# Side-chain swaps in a nanobody against a Pseudomonas ADP-ribosyltransferase

Our target is an ADP-ribosyltransferase from Pseudomonas aeruginosa.

Target sequence: AFEKSGQAEQVVKTFRGTRGGDAFNAVEEGKVGHDDGYLSTSLNPGVARSFGQGTISTVFGRSGIDVSGISNYKKEKEILYNKETDMRVLLSASDEQGVTRRVLEEAA

Starting nanobody, numbered sequentially: EVKLVESGGGLVQPGGSLRLSCAASGSISIFAIVGWYRQTPGKQRDLVADIIGEDLLNYGDSVKGRFTISRDNTKNTVYLQMNSLKPEDTAVYYCYGVRLSYGAYWGQGTQVTVSS

Here is the predicted structure of the unmutated complex.
Amino acid sequence: AFEKSGQAEQVVKTFRGTRGGDAFNAVEEGKVGHDDGYLSTSLNPGVARSFGQGTISTVFGRSGIDVSGISNYKKEKEILYNKETDMRVLLSASDEQGVTRRVLEEAA
Amino acid sequence: EVKLVESGGGLVQPGGSLRLSCAASGSISIFAIVGWYRQTPGKQRDLVADIIGEDLLNYGDSVKGRFTISRDNTKNTVYLQMNSLKPEDTAVYYCYGVRLSYGAYWGQGTQVTVSS
């Protein structure tokens, strides 16, 4: 057994808001894509909502790094995903106001 | 394959109340998100409410304060209590669930009509 048998990793639920679109706009539901840069998320759903009016995402993943200890700008409880971390789009739905709700899961 | 089946839709007067149910054919606990969207013909789906994880509730702006989402894991059912209904709430209501690694599952929809 490799990685999973000796290393318990729990899926961490985080949230992200962006104005307008994001790198996953071009990724069809069910498919895998990534942001070329770092993907900044928050454990706090309310804070993520206050940042975003274009796309609001719920992110389920295992490889994010808690960077709240080095962030002196705000108390967002930021979880940072490395550049080009692959994410599967589990749901992408836009409403009449153009706000997109997205659910992402880190791909293995 | 797990199926989601809505019930409880119907015709109701403005100001009235209605409770929708969404029964899962298996355990509702397999879903990381469960909830409701609604759709009026010719328009995009609108989020009504969902439950993210075990207890994080999320409501669309137009229903906040009037609708309450809940779930009963022992009955594998998600509920939407709709109070103070308005004609604008007329739509087909769809139950949905998101299962990690599998994606989104949708019910068949139940019609809610609020008519004076």

The structures and changes in binding we discuss are all predictions, and none comes from a measurement.

## L100Y and G103N

Swapping L100Y and G103N into the starting nanobody, our first working design, is predicted to impair binding severely. In CDR3, L100 packs against the target's F60 and E105, while G103 grazes its L90. Both replacements add bulk and polarity, but the variant has no reliable pose to show what goes wrong.

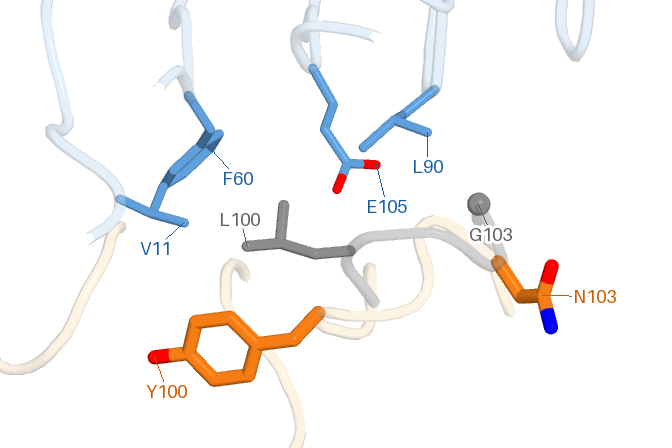
L100Y and G103N are laid onto the earlier pose by target V11, F60, L90 and E105, with old side chains gray, new ones orange and target residues blue. These views use one predicted model apiece and draw its polar contacts as dashes; the description keeps to bonds found in a majority of the models.

## L56W, Y96W, R99I and S101H

Together, L56W, Y96W, R99I and S101H are far inferior by the score. The binder's L56 ordinarily rests on target F15 and P45, and its S101 hydrogen-bonds to target E105. Larger rings might disturb either site, though without a trustworthy pose we cannot tell.

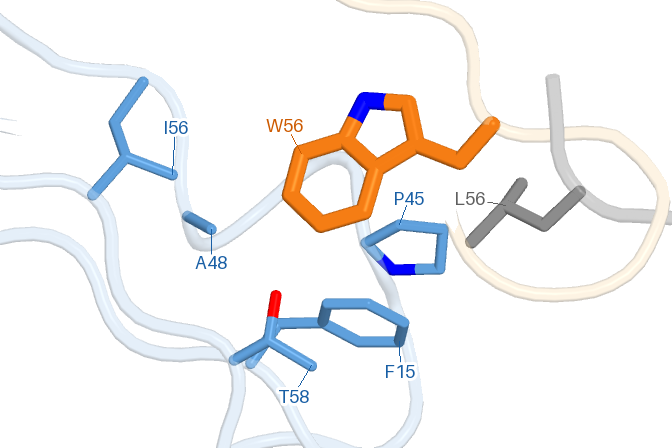
L56W is shown with target F15, P45, A48, I56 and T58.

## G53S

The CDR2 swap G53S is predicted to improve binding. Like glycine, serine only brushes target K13, so direct contact explains little. Elsewhere, binder I33 gains packing on target T58, and binder V98 on target V103. Perhaps serine restricts the loop and helps it settle. We carry it into the working design.

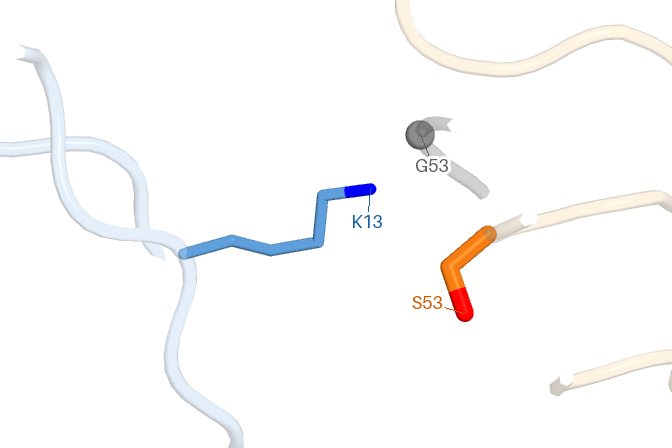
G53S appears beside target K13.

## A32Q, L100I, S101Y and A104M

Combining A32Q, L100I, S101Y and A104M is predicted to destabilize the complex greatly. New contacts do form: Y101 reaches target V11 and R62, and M104 packs on target L90 and L91. But the hydrogen bonds from binder position 101 to target E105 disappear. That loss may matter, though no swap is isolated here.

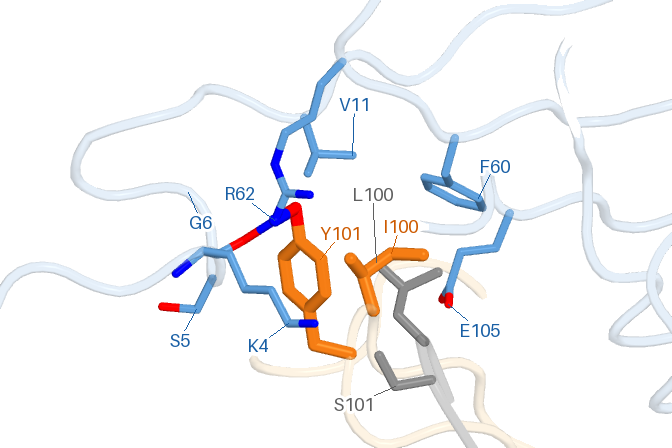
S101Y and L100I are drawn with target residues including V11, F60, R62 and E105.

## D50N and G103N

With D50N and G103N, predicted binding is badly impaired. In CDR2, D50 can form a salt bridge with target R101, which neutral asparagine cannot. That is a plausible cost, but the pose is uncertain and G103N may contribute.

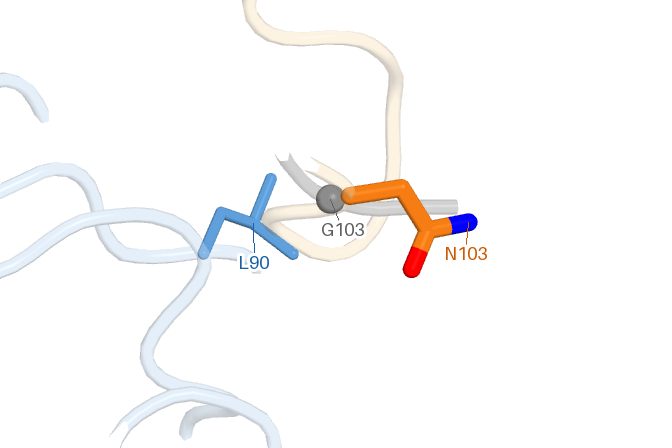
G103N is laid onto the earlier pose near target L90.

## I30S and I33V

The CDR1 pair I30S and I33V is inferior by the score. Binder position 30 makes no lasting contact either way. At 33, the shorter valine keeps target F60 and V103 but no longer reaches T58, suggesting that isoleucine fills this surface better.

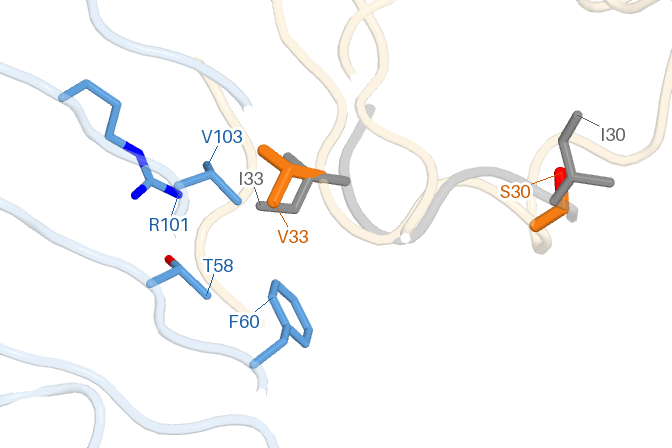
I33V and I30S are shown with target T58, F60, R101 and V103.

## L57F and Y96S

L57F with Y96S is predicted to stabilize the complex. Neither new residue touches the target steadily, and binder Y96 only skimmed target L91 and R101. The framework contacts shift instead: binder R38 forms a salt bridge with target E96, and binder L47 pairs its backbone with target S94. The benefit may therefore be indirect. Both swaps join the working design.

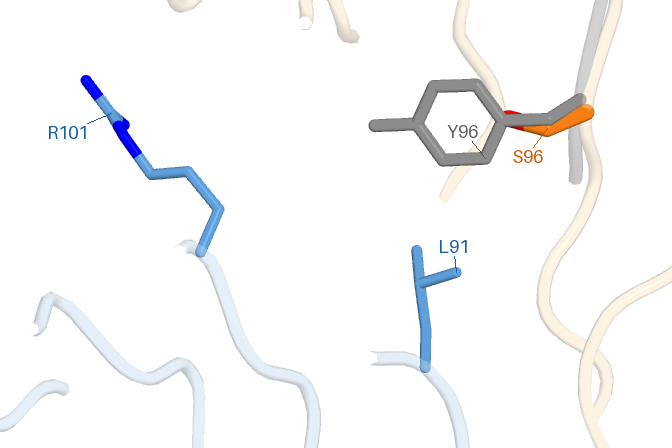
Y96S appears with target L91 and R101.

## S53D and N58Y

Next, S53D and N58Y leave predicted binding about unchanged. D53 forms a salt bridge with target K13. Y58, replacing a barely engaged asparagine, packs on target I56, D95 and V99 and hydrogen-bonds to D95. Losses elsewhere, including binder L56 on target F15, may offset these gains. We keep neither swap.

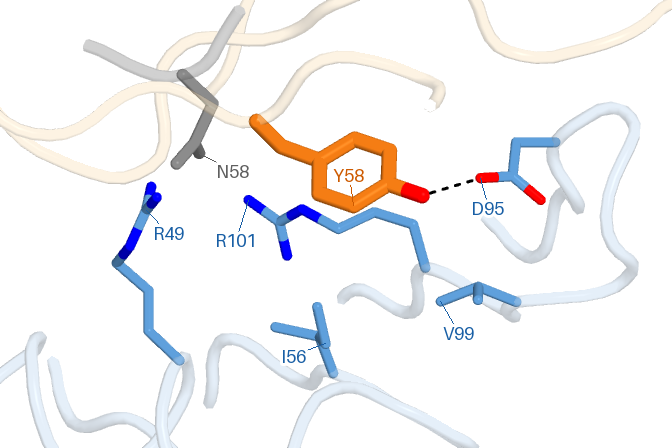
N58Y is drawn with target R49, I56, D95, V99 and R101.

## N58R and V98A

By the score, N58R with V98A is far inferior. R58 brings positive charge close to target R101. In CDR3, V98 packs on target L90, L91 and V103, whereas alanine scarcely reaches the leucines. Repulsion and lost hydrophobic packing could each contribute.

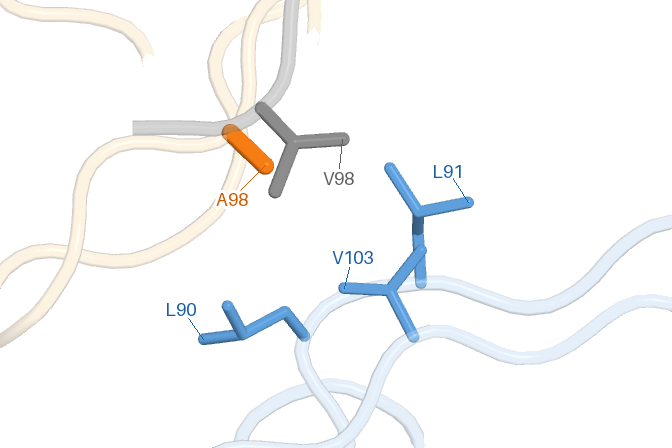
V98A is shown with target L90, L91 and V103.

## N58Y and A104L

Pairing N58Y with A104L makes no real difference to the score. Y58 again lies against target I56, D95 and V99, while L104 packs on target L91 as alanine does. The binder loses hydrogen bonds to target S94 and E96, which may cancel any gain. The working design stands.

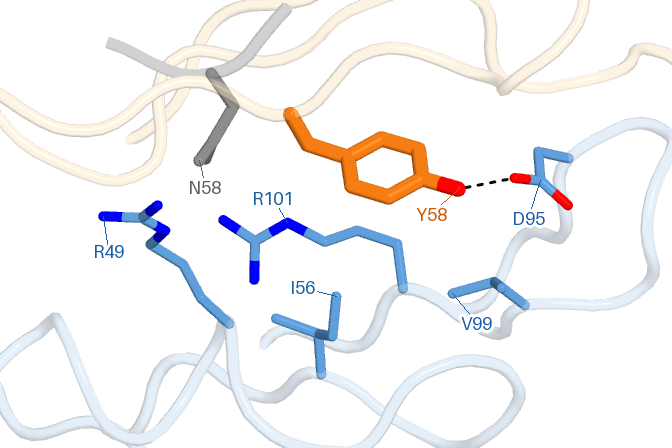
N58Y sits among target R49, I56, D95, V99 and R101.

## I33V, S53L, L56T and L100F

The set I33V, S53L, L56T and L100F is predicted to leave the complex about as stable. L53 packs on target K13 and F60, and T56 hydrogen-bonds to K13. Meanwhile V33 loses target T58, and although F100 keeps leucine's partners, binder S101 loses a hydrogen bond to target E105. These changes seem to balance, and none is kept.

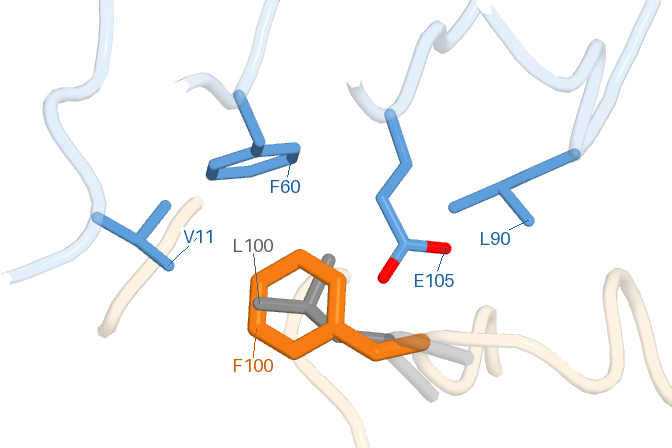
L100F appears with target V11, F60, L90 and E105.

## N58Q and R99L

N58Q together with R99L is predicted to impair binding. Q58 packs on target I56, and L99 gives up arginine's faint touch on target L90. These small local changes do not explain the result, although the binder also loses packing on target D95 and F15.

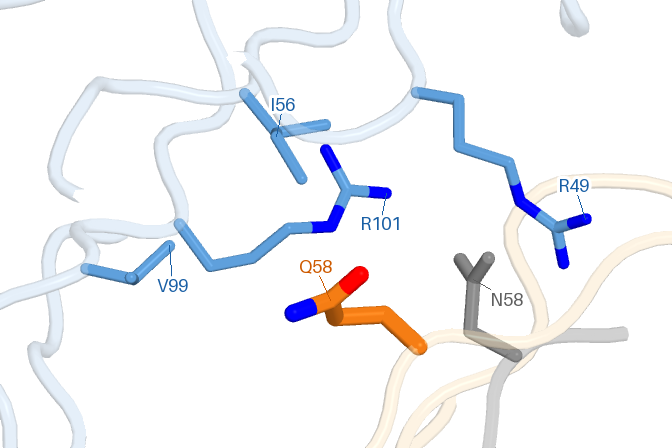
N58Q is drawn with target R49, I56, V99 and R101.

## V98T and R99I

Making V98T and R99I is predicted to destabilize the complex. I99, like arginine, just grazes target L90. T98 holds L90 but loses target L91 and V103. Threonine resembles valine in shape, so its hydroxyl may be what this hydrophobic patch disfavors.

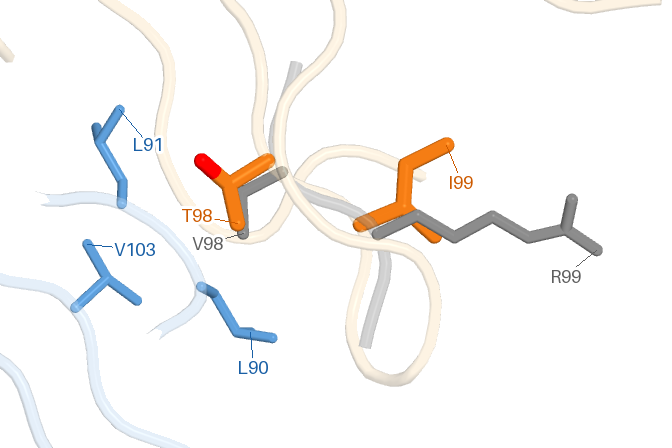
V98T and R99I are shown with target L90, L91 and V103.

## G103N

On its own, G103N is inferior by the score. The residue trades a light touch on target L90 for one on target G30, which explains little. Glycine may permit a CDR3 backbone shape that asparagine strains. This swap could thus account for part of the losses in both earlier variants containing it.

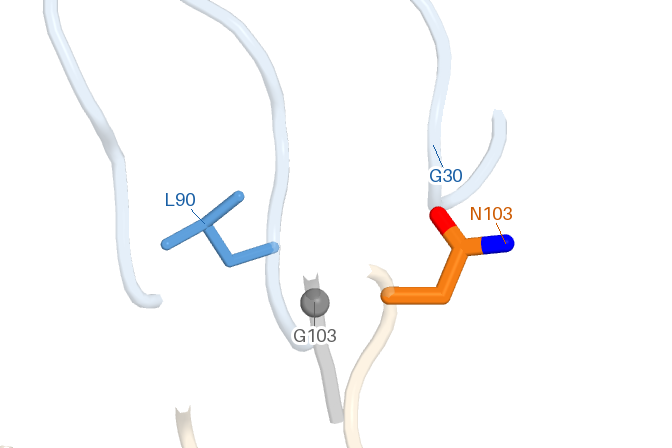
G103N appears with target G30 and L90.

## I52V, L56P, N58Y and A104L

Taken together, I52V, L56P, N58Y and A104L are predicted to improve binding. V52 still packs on target K13 and F15, though without isoleucine's backbone hydrogen bond, and binder S53 now bonds to K13. P56 leaves target F15 and P45, while Y58 and L104 make the contacts we saw before.

Since N58Y and A104L alone were neutral, the gain seems to require I52V, L56P or both, perhaps through a reshaped CDR2. All four enter the working design, in which binder F57 packs on target F15, P45, R49, I56 and R101.

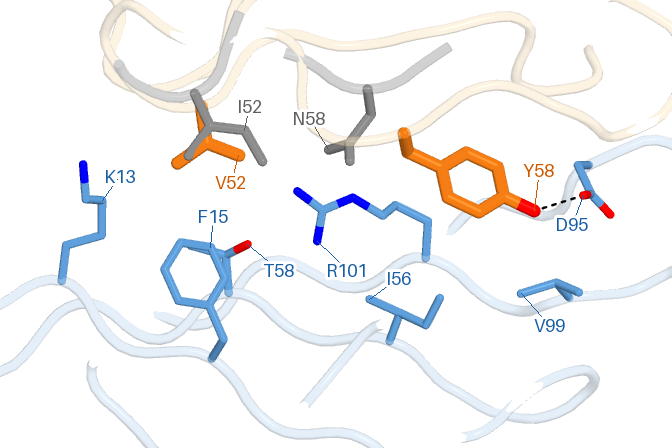
I52V and N58Y are drawn with target K13, F15, I56, T58, D95, V99 and R101.

## L100F

By itself, L100F is predicted to impair binding. Phenylalanine keeps target F60 and E105 and adds V11, so lost contacts are not the explanation. The ring may simply fit less comfortably, a cost that companion swaps could have masked earlier.

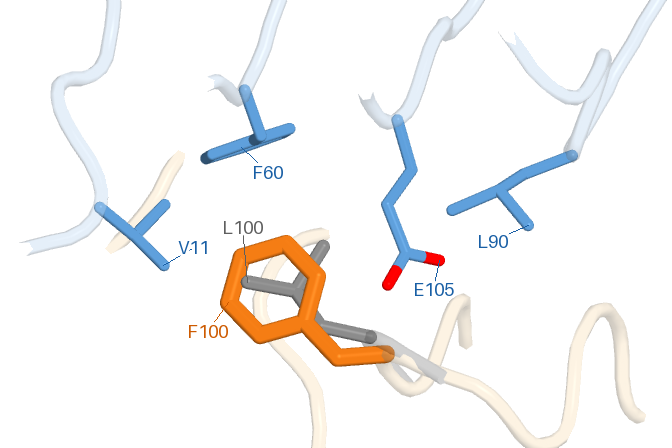
L100F is shown with target V11, F60, L90 and E105.

## A32I, F57L, Y58F and L100V

For A32I, F57L, Y58F and L100V, the prediction is a severely destabilized complex. The swaps remove the broadly packed ring of binder F57 and the hydroxyl available for bonding to target D95, and they resize two residues lying on target F60. With no dependable pose, we cannot apportion the loss.

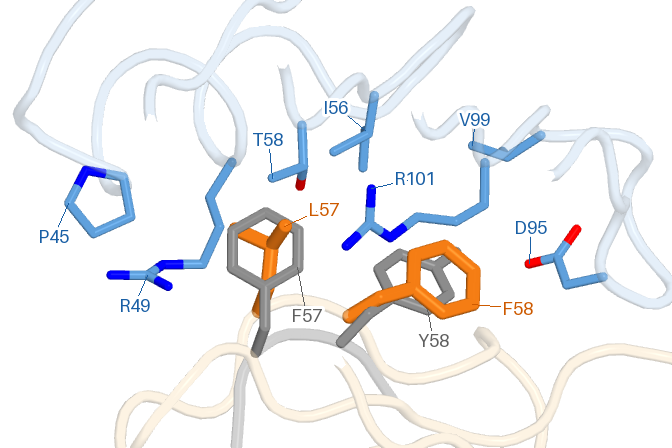
F57L and Y58F appear with target P45, R49, I56, T58, D95, V99 and R101.

## V52T and L104F

The variant carrying V52T and L104F is inferior by the score. F104 packs on target L91 as leucine does. T52 hydrogen-bonds to target K13 but loses F15, and binder S53 loses its own bond to K13. Trading hydrophobic packing for a polar contact appears unhelpful, though L104F may share the cost.

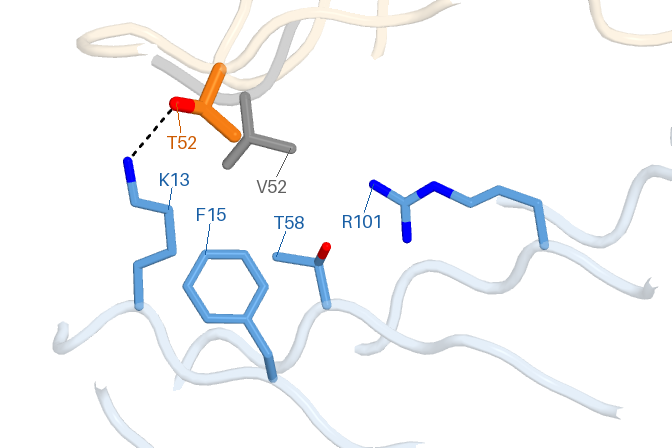
V52T is drawn with target K13, F15, T58 and R101.

## What this target wants from a binder

The best design carries I52V, G53S, L56P, L57F, N58Y, Y96S and A104L. It is far superior to the start by the score, with a confidently predicted interface.

Final sequence: EVKLVESGGGLVQPGGSLRLSCAASGSISIFAIVGWYRQTPGKQRDLVADIVSEDPFYYGDSVKGRFTISRDNTKNTVYLQMNSLKPEDTAVYYCSGVRLSYGLYWGQGTQVTVSS

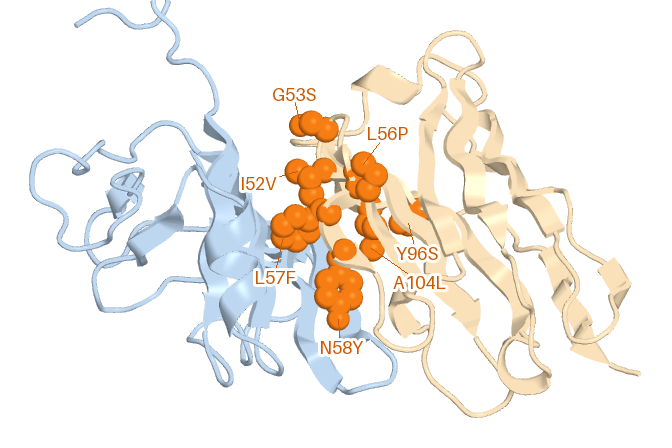
The final complex shows the target in pale blue, the binder in pale orange and the changed side chains as orange spheres.

The predictions favor aliphatic side chains against the target's strands: binder I33 on T58, F60 and V103, binder V52 on K13 and F15, binder V98 on L90 and L91, and binder L100 on F60. In CDR2, the favored combination includes P56 and the aromatic F57 and Y58, which cover the target from F15 and P45 across to D95 and V99.

Polar partners complete the modelled interface. Binder D50 meets target R101, binder S53 meets K13, and binder S101 meets E105. In the framework, R38 pairs with target E96 and the L47 backbone with target S94.

The clearest swaps to avoid are L100F and G103N, each predicted to impair binding on its own. More tentatively, the predictions disfavor a smaller or polar residue at binder position 98, a polar one at 52, a positive charge at 58, a ring at 101 and loss of the charge at 50. Extra contacts alone do not guarantee better predicted binding.